Designing a minibinder against a bacterial dehydratase domain protein

The target is a bacterial protein containing a dihydroxy-acid/6-phosphogluconate dehydratase N-terminal domain, and the sequence used here may be just one domain of it. The binding site combines a largely hydrophobic beta strand with the helices and loops around it.

Target sequence: MTSHPLRSRNWFGRQDLDGFVHRSWLKSEGFSDHVFDGRPVIGIANSWSELTNCNAHLRQVADAVKRGVWSAGGFPLEFPTISLGEVLMKPTTMMFRNLMAMDVEECIRAYPLDAVVLLSGCDKTTPAMLMGSVWLAPKLAQASRGDAAWPLPSVKQLQQKE

Starting binder, 74 residues: DFEFTVDLPGFTIRVRFERKRDSDGRDYLEASVDFRDDDGNRIRQTSRQYDDDDRPAVFFIELDDGNHIIIIIL

Backbone model:
Amino acid sequence: MTSHPLRSRNWFGRQDLDGFVHRSWLKSEGFSDHVFDGRPVIGIANSWSELTNCNAHLRQVADAVKRGVWSAGGFPLEFPTISLGEVLMKPTTMMFRNLMAMDVEECIRAYPLDAVVLLSGCDKTTPAMLMGSVWLAPKLAQASRGDAAWPLPSVKQLQQKE
Amino acid sequence: DFEFTVDLPGFTIRVRFERKRDSDGRDYLEASVDFRDDDGNRIRQTSRQYDDDDRPAVFFIELDDGNHIIIIIL
């Protein structure tokens, strides 16, 4: 009675017509019934693009994530995101950052995901814009002032916190 | 409990989800990320998420080569 339910159970765990439709939607892609056995659904938001050279390798990274999630008994599902590359985009990537943030946030909120792994390559501008897409309020700035509940530092900052 | 590992050339990321109960009887999800590379660098970060917390748990890792991995727990 008191287990903490996974968010994805609101789609795949229902025993009504809605649940049947939601499971059937994915089964048409070739997934078996076993993926709906209550396992966590791990979204993979992939910013892969050949137009953004730092993101061009991300298909292989996504495959490694899928292998890990499957091996652990989870259900990995990959979906695309906008890929921002400063070098080729005109007039600047700044005009598109809000659109990407809205796209990523709405997809994460709308789909039956229990967690998301967001992949971004070596373009430092792109990861900053993706970070904005998961926040609706300025709580990120408050957490960075020493609120232990919300640490969002860079890798260099995380390495210093050992 | 659920734990998965991403193995890539040069580093490994372990992601773990555990359902726990605090001393007040409230259930929460404990999420943790453990990053390790071949040079011996390690990053470990943990977060609690209660049912009445509307915000996701977010882990952000910027690698030395500029790659970013962001993990969001809903």

Every structure and outcome described here comes from a computer prediction, not an experiment.

At the start, the binder's sixth strand pairs with the target: His68, Ile70 and Ile72 make backbone hydrogen bonds to target Ser120, Leu118 and Val116, and Leu74 continues the pattern with target Asp114. On the binder's first strand, Phe2 lies against target Pro40, Ile42 and Ala72 through Gly74, while Phe4, Val6 and Leu8 follow a target helix. This design is the current lead until another improves on it.

Design 1, Phe2Arg/Phe60Met, has lower predicted affinity. Arg2 still touches target Pro40 and hydrogen bonds to the backbone of Ala72, but gives up the ring's other contacts, plausibly because a charged side chain suits this nonpolar patch poorly. On the fifth strand, Met60 loses the contact with target Pro127, and the binder shifts. Either mutation could be responsible.

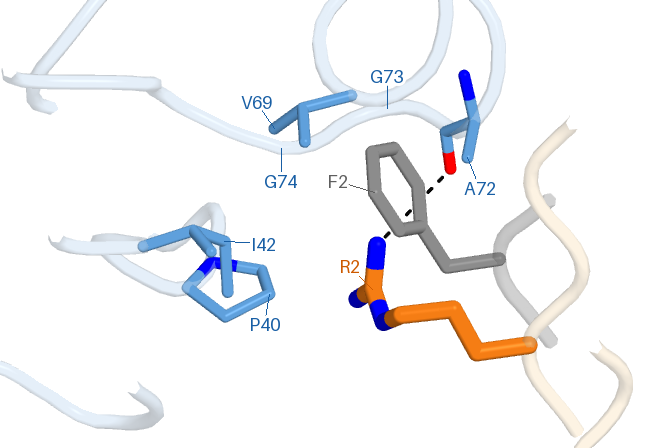
Phe2Arg beside target Pro40, Ile42 and Ala72, with the old side chain gray, the new one orange and target residues blue. Here and below, any dashes link polar atoms that lie close in one sampled model; the discussion ignores those that don't recur across predictions.

Design 2, Phe2Trp/Phe17Leu, brings a large predicted loss. The binder can no longer be placed reliably, so there are no new contacts to read. Tryptophan may be too bulky for the Phe2 patch, though replacing Phe17, which only grazes target Ala115 from the second strand, could also matter.

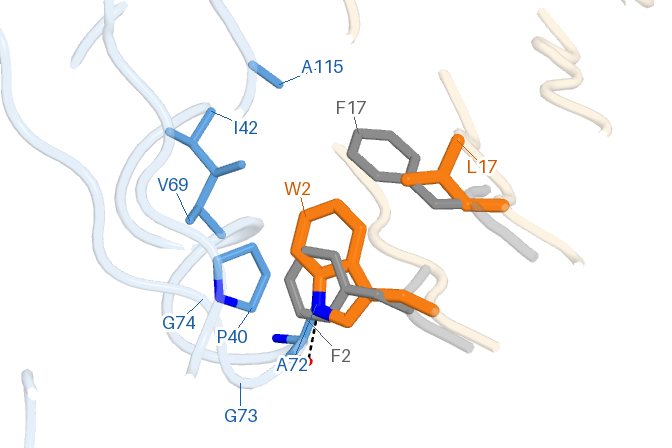
Phe2Trp/Phe17Leu with target Pro40, Ile42, Ala72 and Ala115.

Design 3, Phe2Tyr/Leu63Lys, is strongly disfavored by the calculation. Again no dependable complex emerges. Tyrosine would bring a hydroxyl into a nonpolar patch, while lysine puts a charge on the fifth strand where leucine only brushes target Val155.

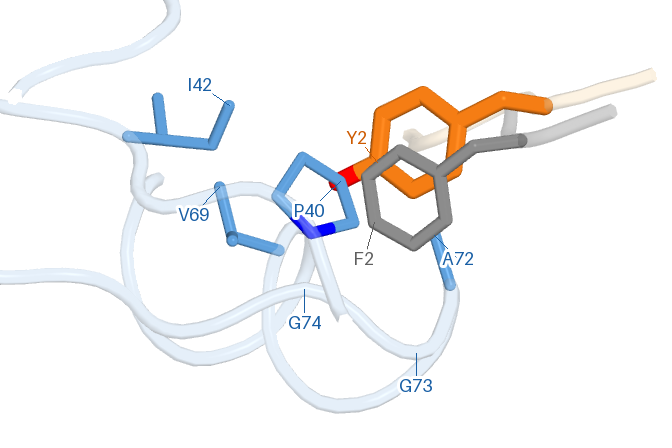
Phe2Tyr with target Pro40, Ile42, Val69 and Ala72.

Design 4, Gln45Glu/Ile70Tyr, leaves predicted affinity about the same. Tyr70 rests on target Pro127, in place of isoleucine's packing against Leu118 and Leu130 and its backbone bond to Leu118. Glu45, on the fourth strand, just reaches target Ala149. The exchanges may roughly cancel, and the current lead stays.

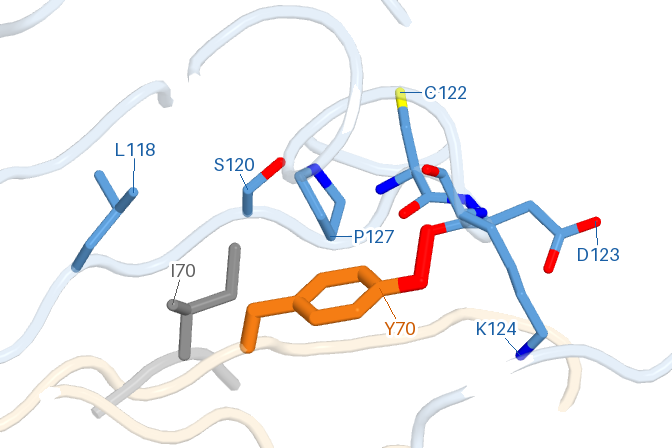
Ile70Tyr near target Leu118, Ser120 and Pro127, with the old binder laid onto the new pose.

Design 5, Thr5Pro/Asn67Asp/His68Asn, gives a predicted gain and becomes the current lead. Pro5 settles against target Gly68, which threonine hardly reaches; glycine has no side chain, leaving room for a compact ring. Asp67 keeps the hydrogen bond to target His57 and now packs against it instead of Gly121, and a carboxylate is a natural partner for histidine. Asn68 keeps the backbone bond to target Ser120 but leaves Pro127.

The binder also shifts, so that its Asp54 forms a salt bridge with target Lys139, its Ile69 meets target Leu119, and its Leu8 leaves target Val61 and Ala64. The three mutations go forward together, and none can be credited alone.

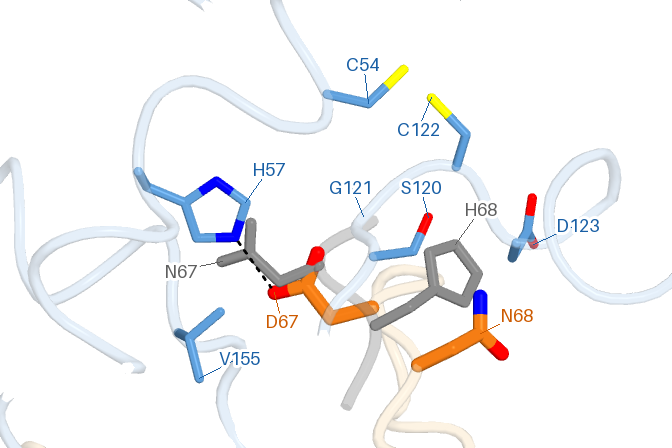
Asn67Asp/His68Asn with target His57, Ser120 and Gly121.

With design 6, Leu8Val/Asp27Arg, predicted affinity is much lower. Leu8 in the current lead touches target Val155, whereas Val8 touches Ala64. The binder moves, and its Phe2 loses target Ile42, Gly73 and Gly74, a likely cost. Position 27 has no lasting target contact before or after.

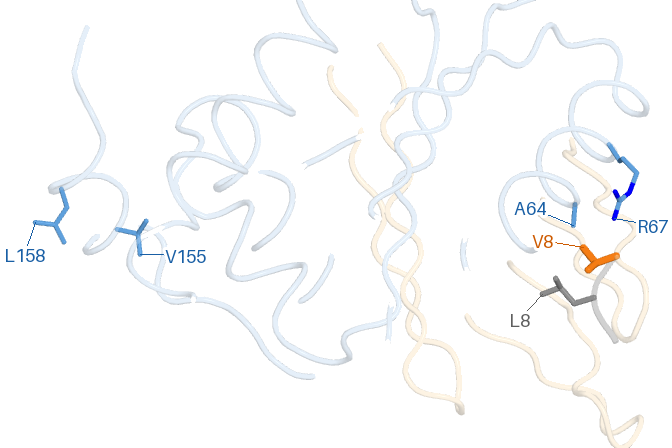
Leu8Val with target Ala64, Arg67, Val155 and Leu158.

Design 7, Phe2Tyr/Phe60Val/Asp64Leu, produces a large predicted loss. Its placement is too uncertain to interpret. Besides altering the Phe2 ring, it replaces Phe60, which lies against target Pro127, Ala143 and Ser144, and the loop residue Asp64, which touches target Pro151 and Leu152.

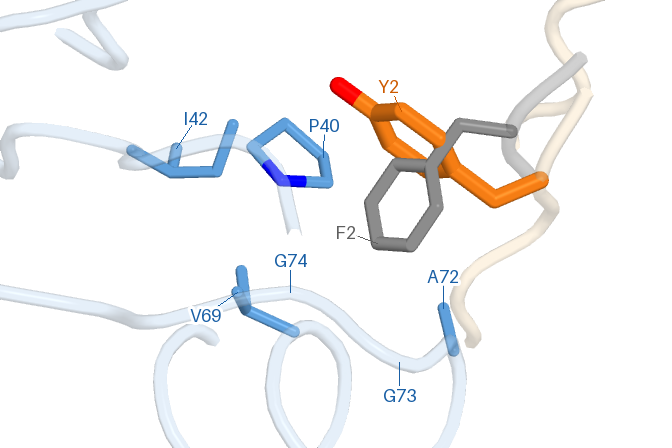
Phe2Tyr with target Pro40, Ile42 and Ala72 through Gly74.

The calculation strongly disfavors design 8, Phe11Leu/Leu74Ile. Leu74 nestles among target Arg7, Ile108, Leu113 and Trp135; isoleucine retains only Ile108 and the backbone bond to Asp114. Branching closer to the backbone may fit this pocket less well. Position 11 loses a faint contact with target Pro153, and the shifted binder gives up the salt bridge to target Lys139, although it gains some packing elsewhere.

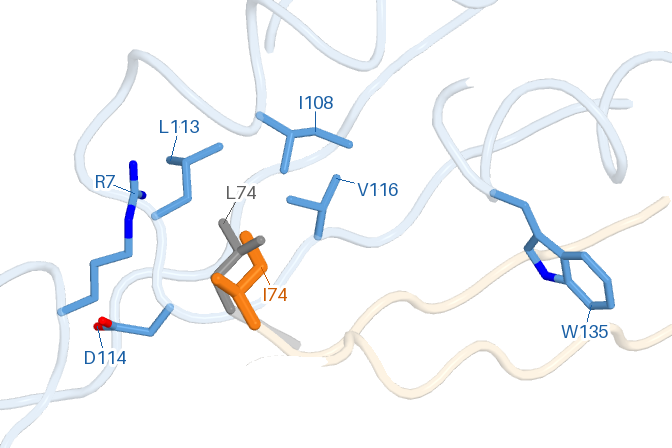
Leu74Ile with target Arg7, Ile108, Leu113 and Trp135.

Design 9, Pro5Ser/Asp27Thr/Asp52Leu, has much lower predicted affinity. Ser5 only skims target Gly68, and binder Phe2 again loses target Ile42, Gly73 and Gly74, despite a new hydrogen bond from binder Arg55 to target His4. Positions 27 and 52 stay off the interface, which suggests, without proving, that proline helps seat the first strand.

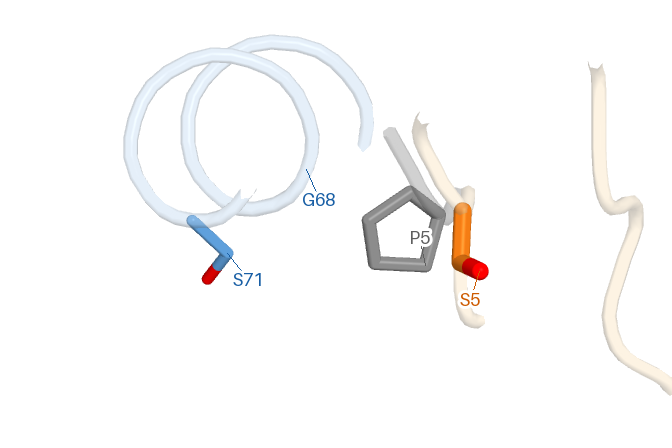
Pro5Ser with target Gly68 and Ser71.

For design 10, Phe4Gln/Ile73Val, the result is a large predicted loss. No trustworthy arrangement is found. Phe4 covers target Gly68 and Val69, while Ile73 scarcely meets target Asp114 and Ala115, so putting polar glutamine on that nonpolar helix surface is the likelier cause.

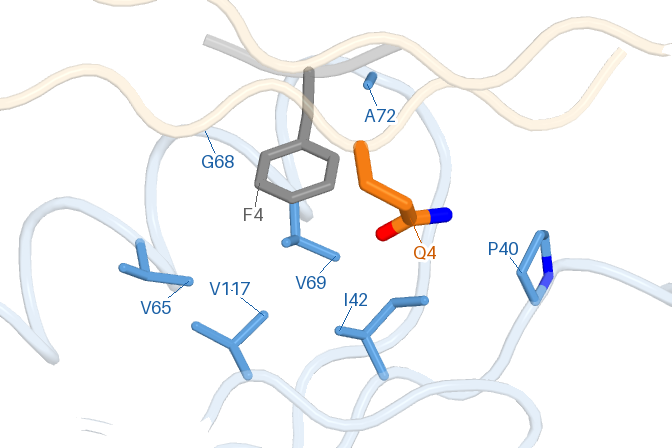
Phe4Gln near target Val65, Gly68 and Val69, with the variant laid onto the earlier design's pose.

Design 11, Phe2Tyr/Arg48Lys/Asp65Arg, is heavily disfavored by the calculation. The binder shifts, and none of the new side chains holds a contact with the target. Tyr2 is out of the Phe2 patch, position 65 loses its hydrogen bond to target Ser154, and position 48 loses light contacts around target Gln142. Tyrosine at position 2 repeatedly accompanies large predicted losses, though always alongside other mutations.

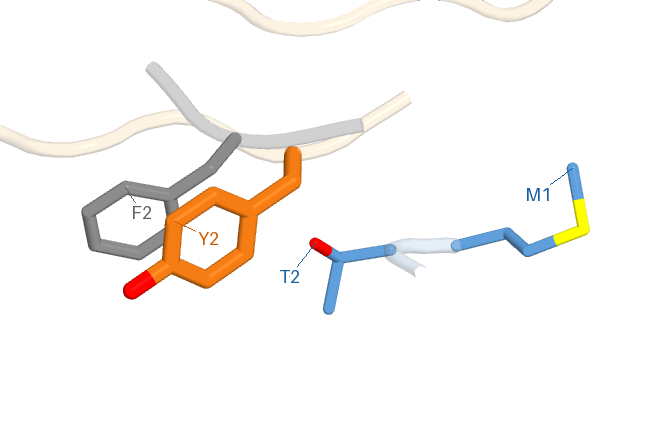
Phe2Tyr near target Met1 and Thr2, with the old binder laid onto the new pose.

In design 12, Phe11Glu/Gly66Glu, predicted affinity is far lower. Both positions are marginal: residue 11 loses its slight touch on target Pro153, and residue 66 stays loosely beside target Gly121. These contacts explain little, but the binder moves, losing the salt bridge to target Lys139 and packing against target Leu119 and Leu136.

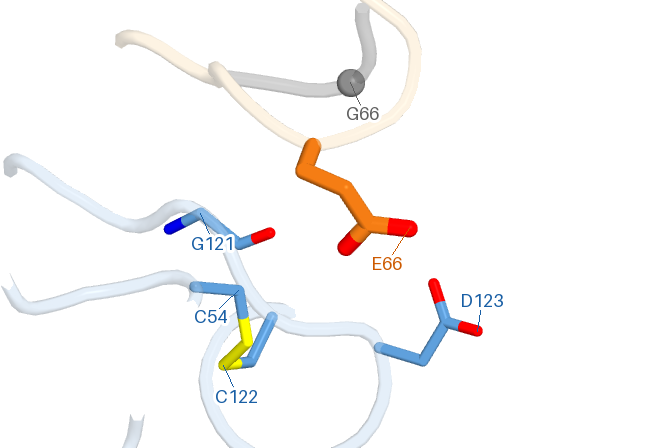
Gly66Glu with target Cys54, Gly121, Cys122 and Asp123.

Design 13, Leu8Phe/Arg55Asn/Glu62Ser, shows a large predicted loss. Phe8 trades target Val155 for Gln60, Val61 and Ala64. Ser62 removes a negative charge close to target Asp123, which might help, but the backbone bond to target Trp150 goes too. Binder residues 54, 55 and 58 all lose touch with target Lys139 as the pose changes, so any relief of repulsion appears outweighed.

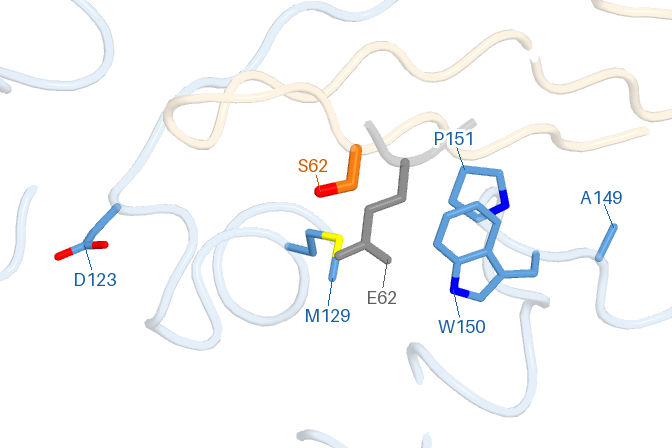
Glu62Ser with target Asp123, Trp150 and Pro151.

Design 14, Asp7Pro/Asp67Glu, is strongly disfavored by the calculation. Pro7 sits more firmly on target Ala64 than aspartate does, Glu67 preserves the interactions with target His57, and binder Phe2 loses only target Gly73. The contacts do not account for so large a change.

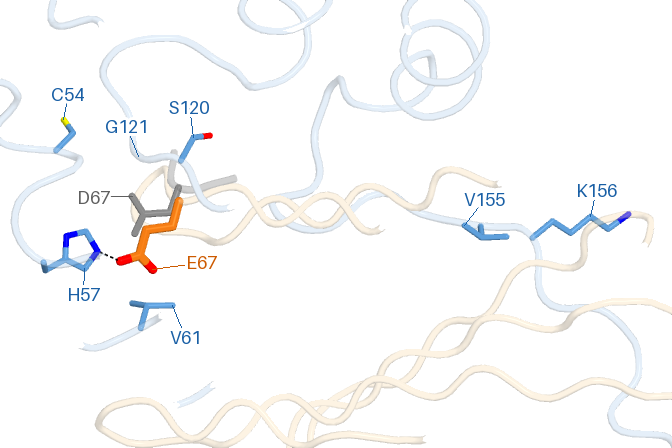
Asp67Glu with target His57, Val61 and Ser120.

Design 15, Phe60Pro/Ile69Leu, has higher predicted affinity and becomes the current lead. Pro60 lies against target Leu140 and Ala143, giving up phenylalanine's contacts with Pro127 and Ser144 and a backbone hydrogen bond to Asp147. Leu69 reaches target Val117 as well as Leu119, and binder Ile70 gains target Leu130. A closer hydrophobic fit is a reasonable explanation, though the two mutations cannot be separated.

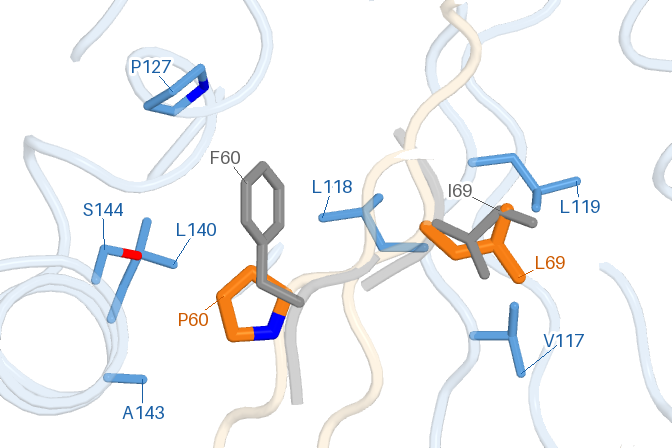
Phe60Pro/Ile69Leu with target Val117, Leu119, Leu140 and Ala143.

Design 16, Asp1Gly/Asp65Asn, is favored by the calculation and becomes the current lead. Each mutation removes a negative charge from a loop position, but neither position holds a target contact in design 15 or here, so the contacts leave this predicted gain unexplained.

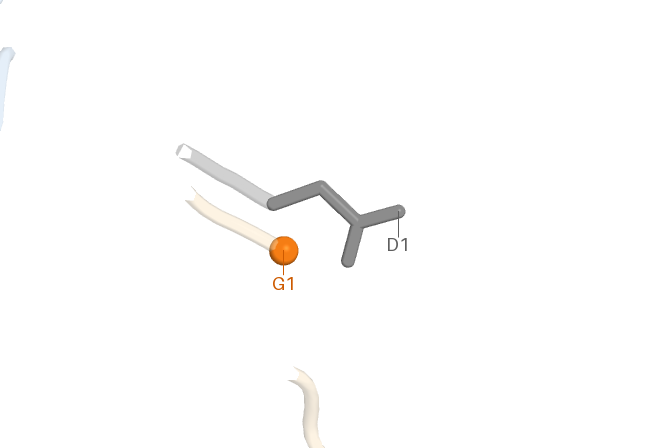
Asp1Gly, with no target residue close enough to be drawn.

The best design overall is design 16, carrying Asp1Gly/Thr5Pro/Phe60Pro/Asp65Asn/Asn67Asp/His68Asn/Ile69Leu. Its predicted affinity is far higher than that of the start, and its interface is modelled with confidence.

Final sequence: GFEFPVDLPGFTIRVRFERKRDSDGRDYLEASVDFRDDDGNRIRQTSRQYDDDDRPAVFPIELDNGDNLIIIIL

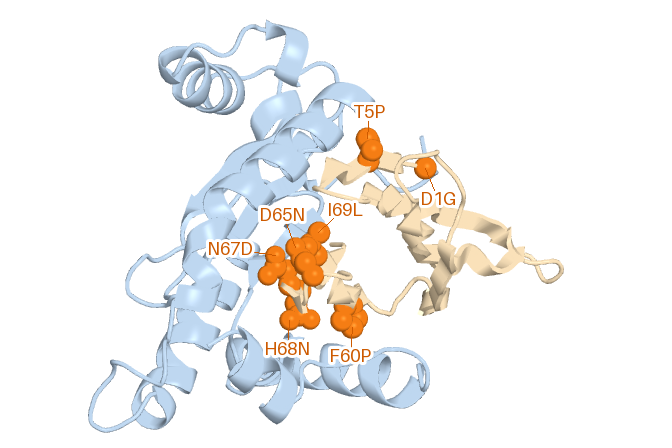
The whole final complex, with the target pale blue, the binder pale orange and side chains that differ from the start as orange spheres.

The predictions favor a binder that pairs its backbone, at positions 68, 70, 72 and 74, with the target stretch from Ser120 to Asp114, and surrounds that pairing with hydrophobic side chains. Leucine at 69 covers target Val117 and Leu119, and leucine at 74 fills the pocket by target Ile108 and Trp135, while position 70 appears to tolerate tyrosine as well as isoleucine. On the first strand, the favored design has phenylalanine at 2 against target Pro40 and Ile42, then phenylalanine at 4, proline at 5 and valine at 6 along the target helix. Compact nonpolar residues at 56, 58 and 60 cover the target from Trp135 to Ala143, and aspartates at 54 and 67 meet target Lys139 and His57.

The calculation disfavors designs with a charged, larger or hydroxyl-bearing residue at binder position 2, glutamine at 4, serine at 5, valine or phenylalanine at 8, a replacement for Phe11, glutamate at 66 or 67, or isoleucine at 74. Each of these comes paired with other mutations, so they are cautions and not isolated effects. More generally, the predictions favor keeping binder Phe2 fully seated and the salt bridge to target Lys139 intact, even over changes that add contacts elsewhere.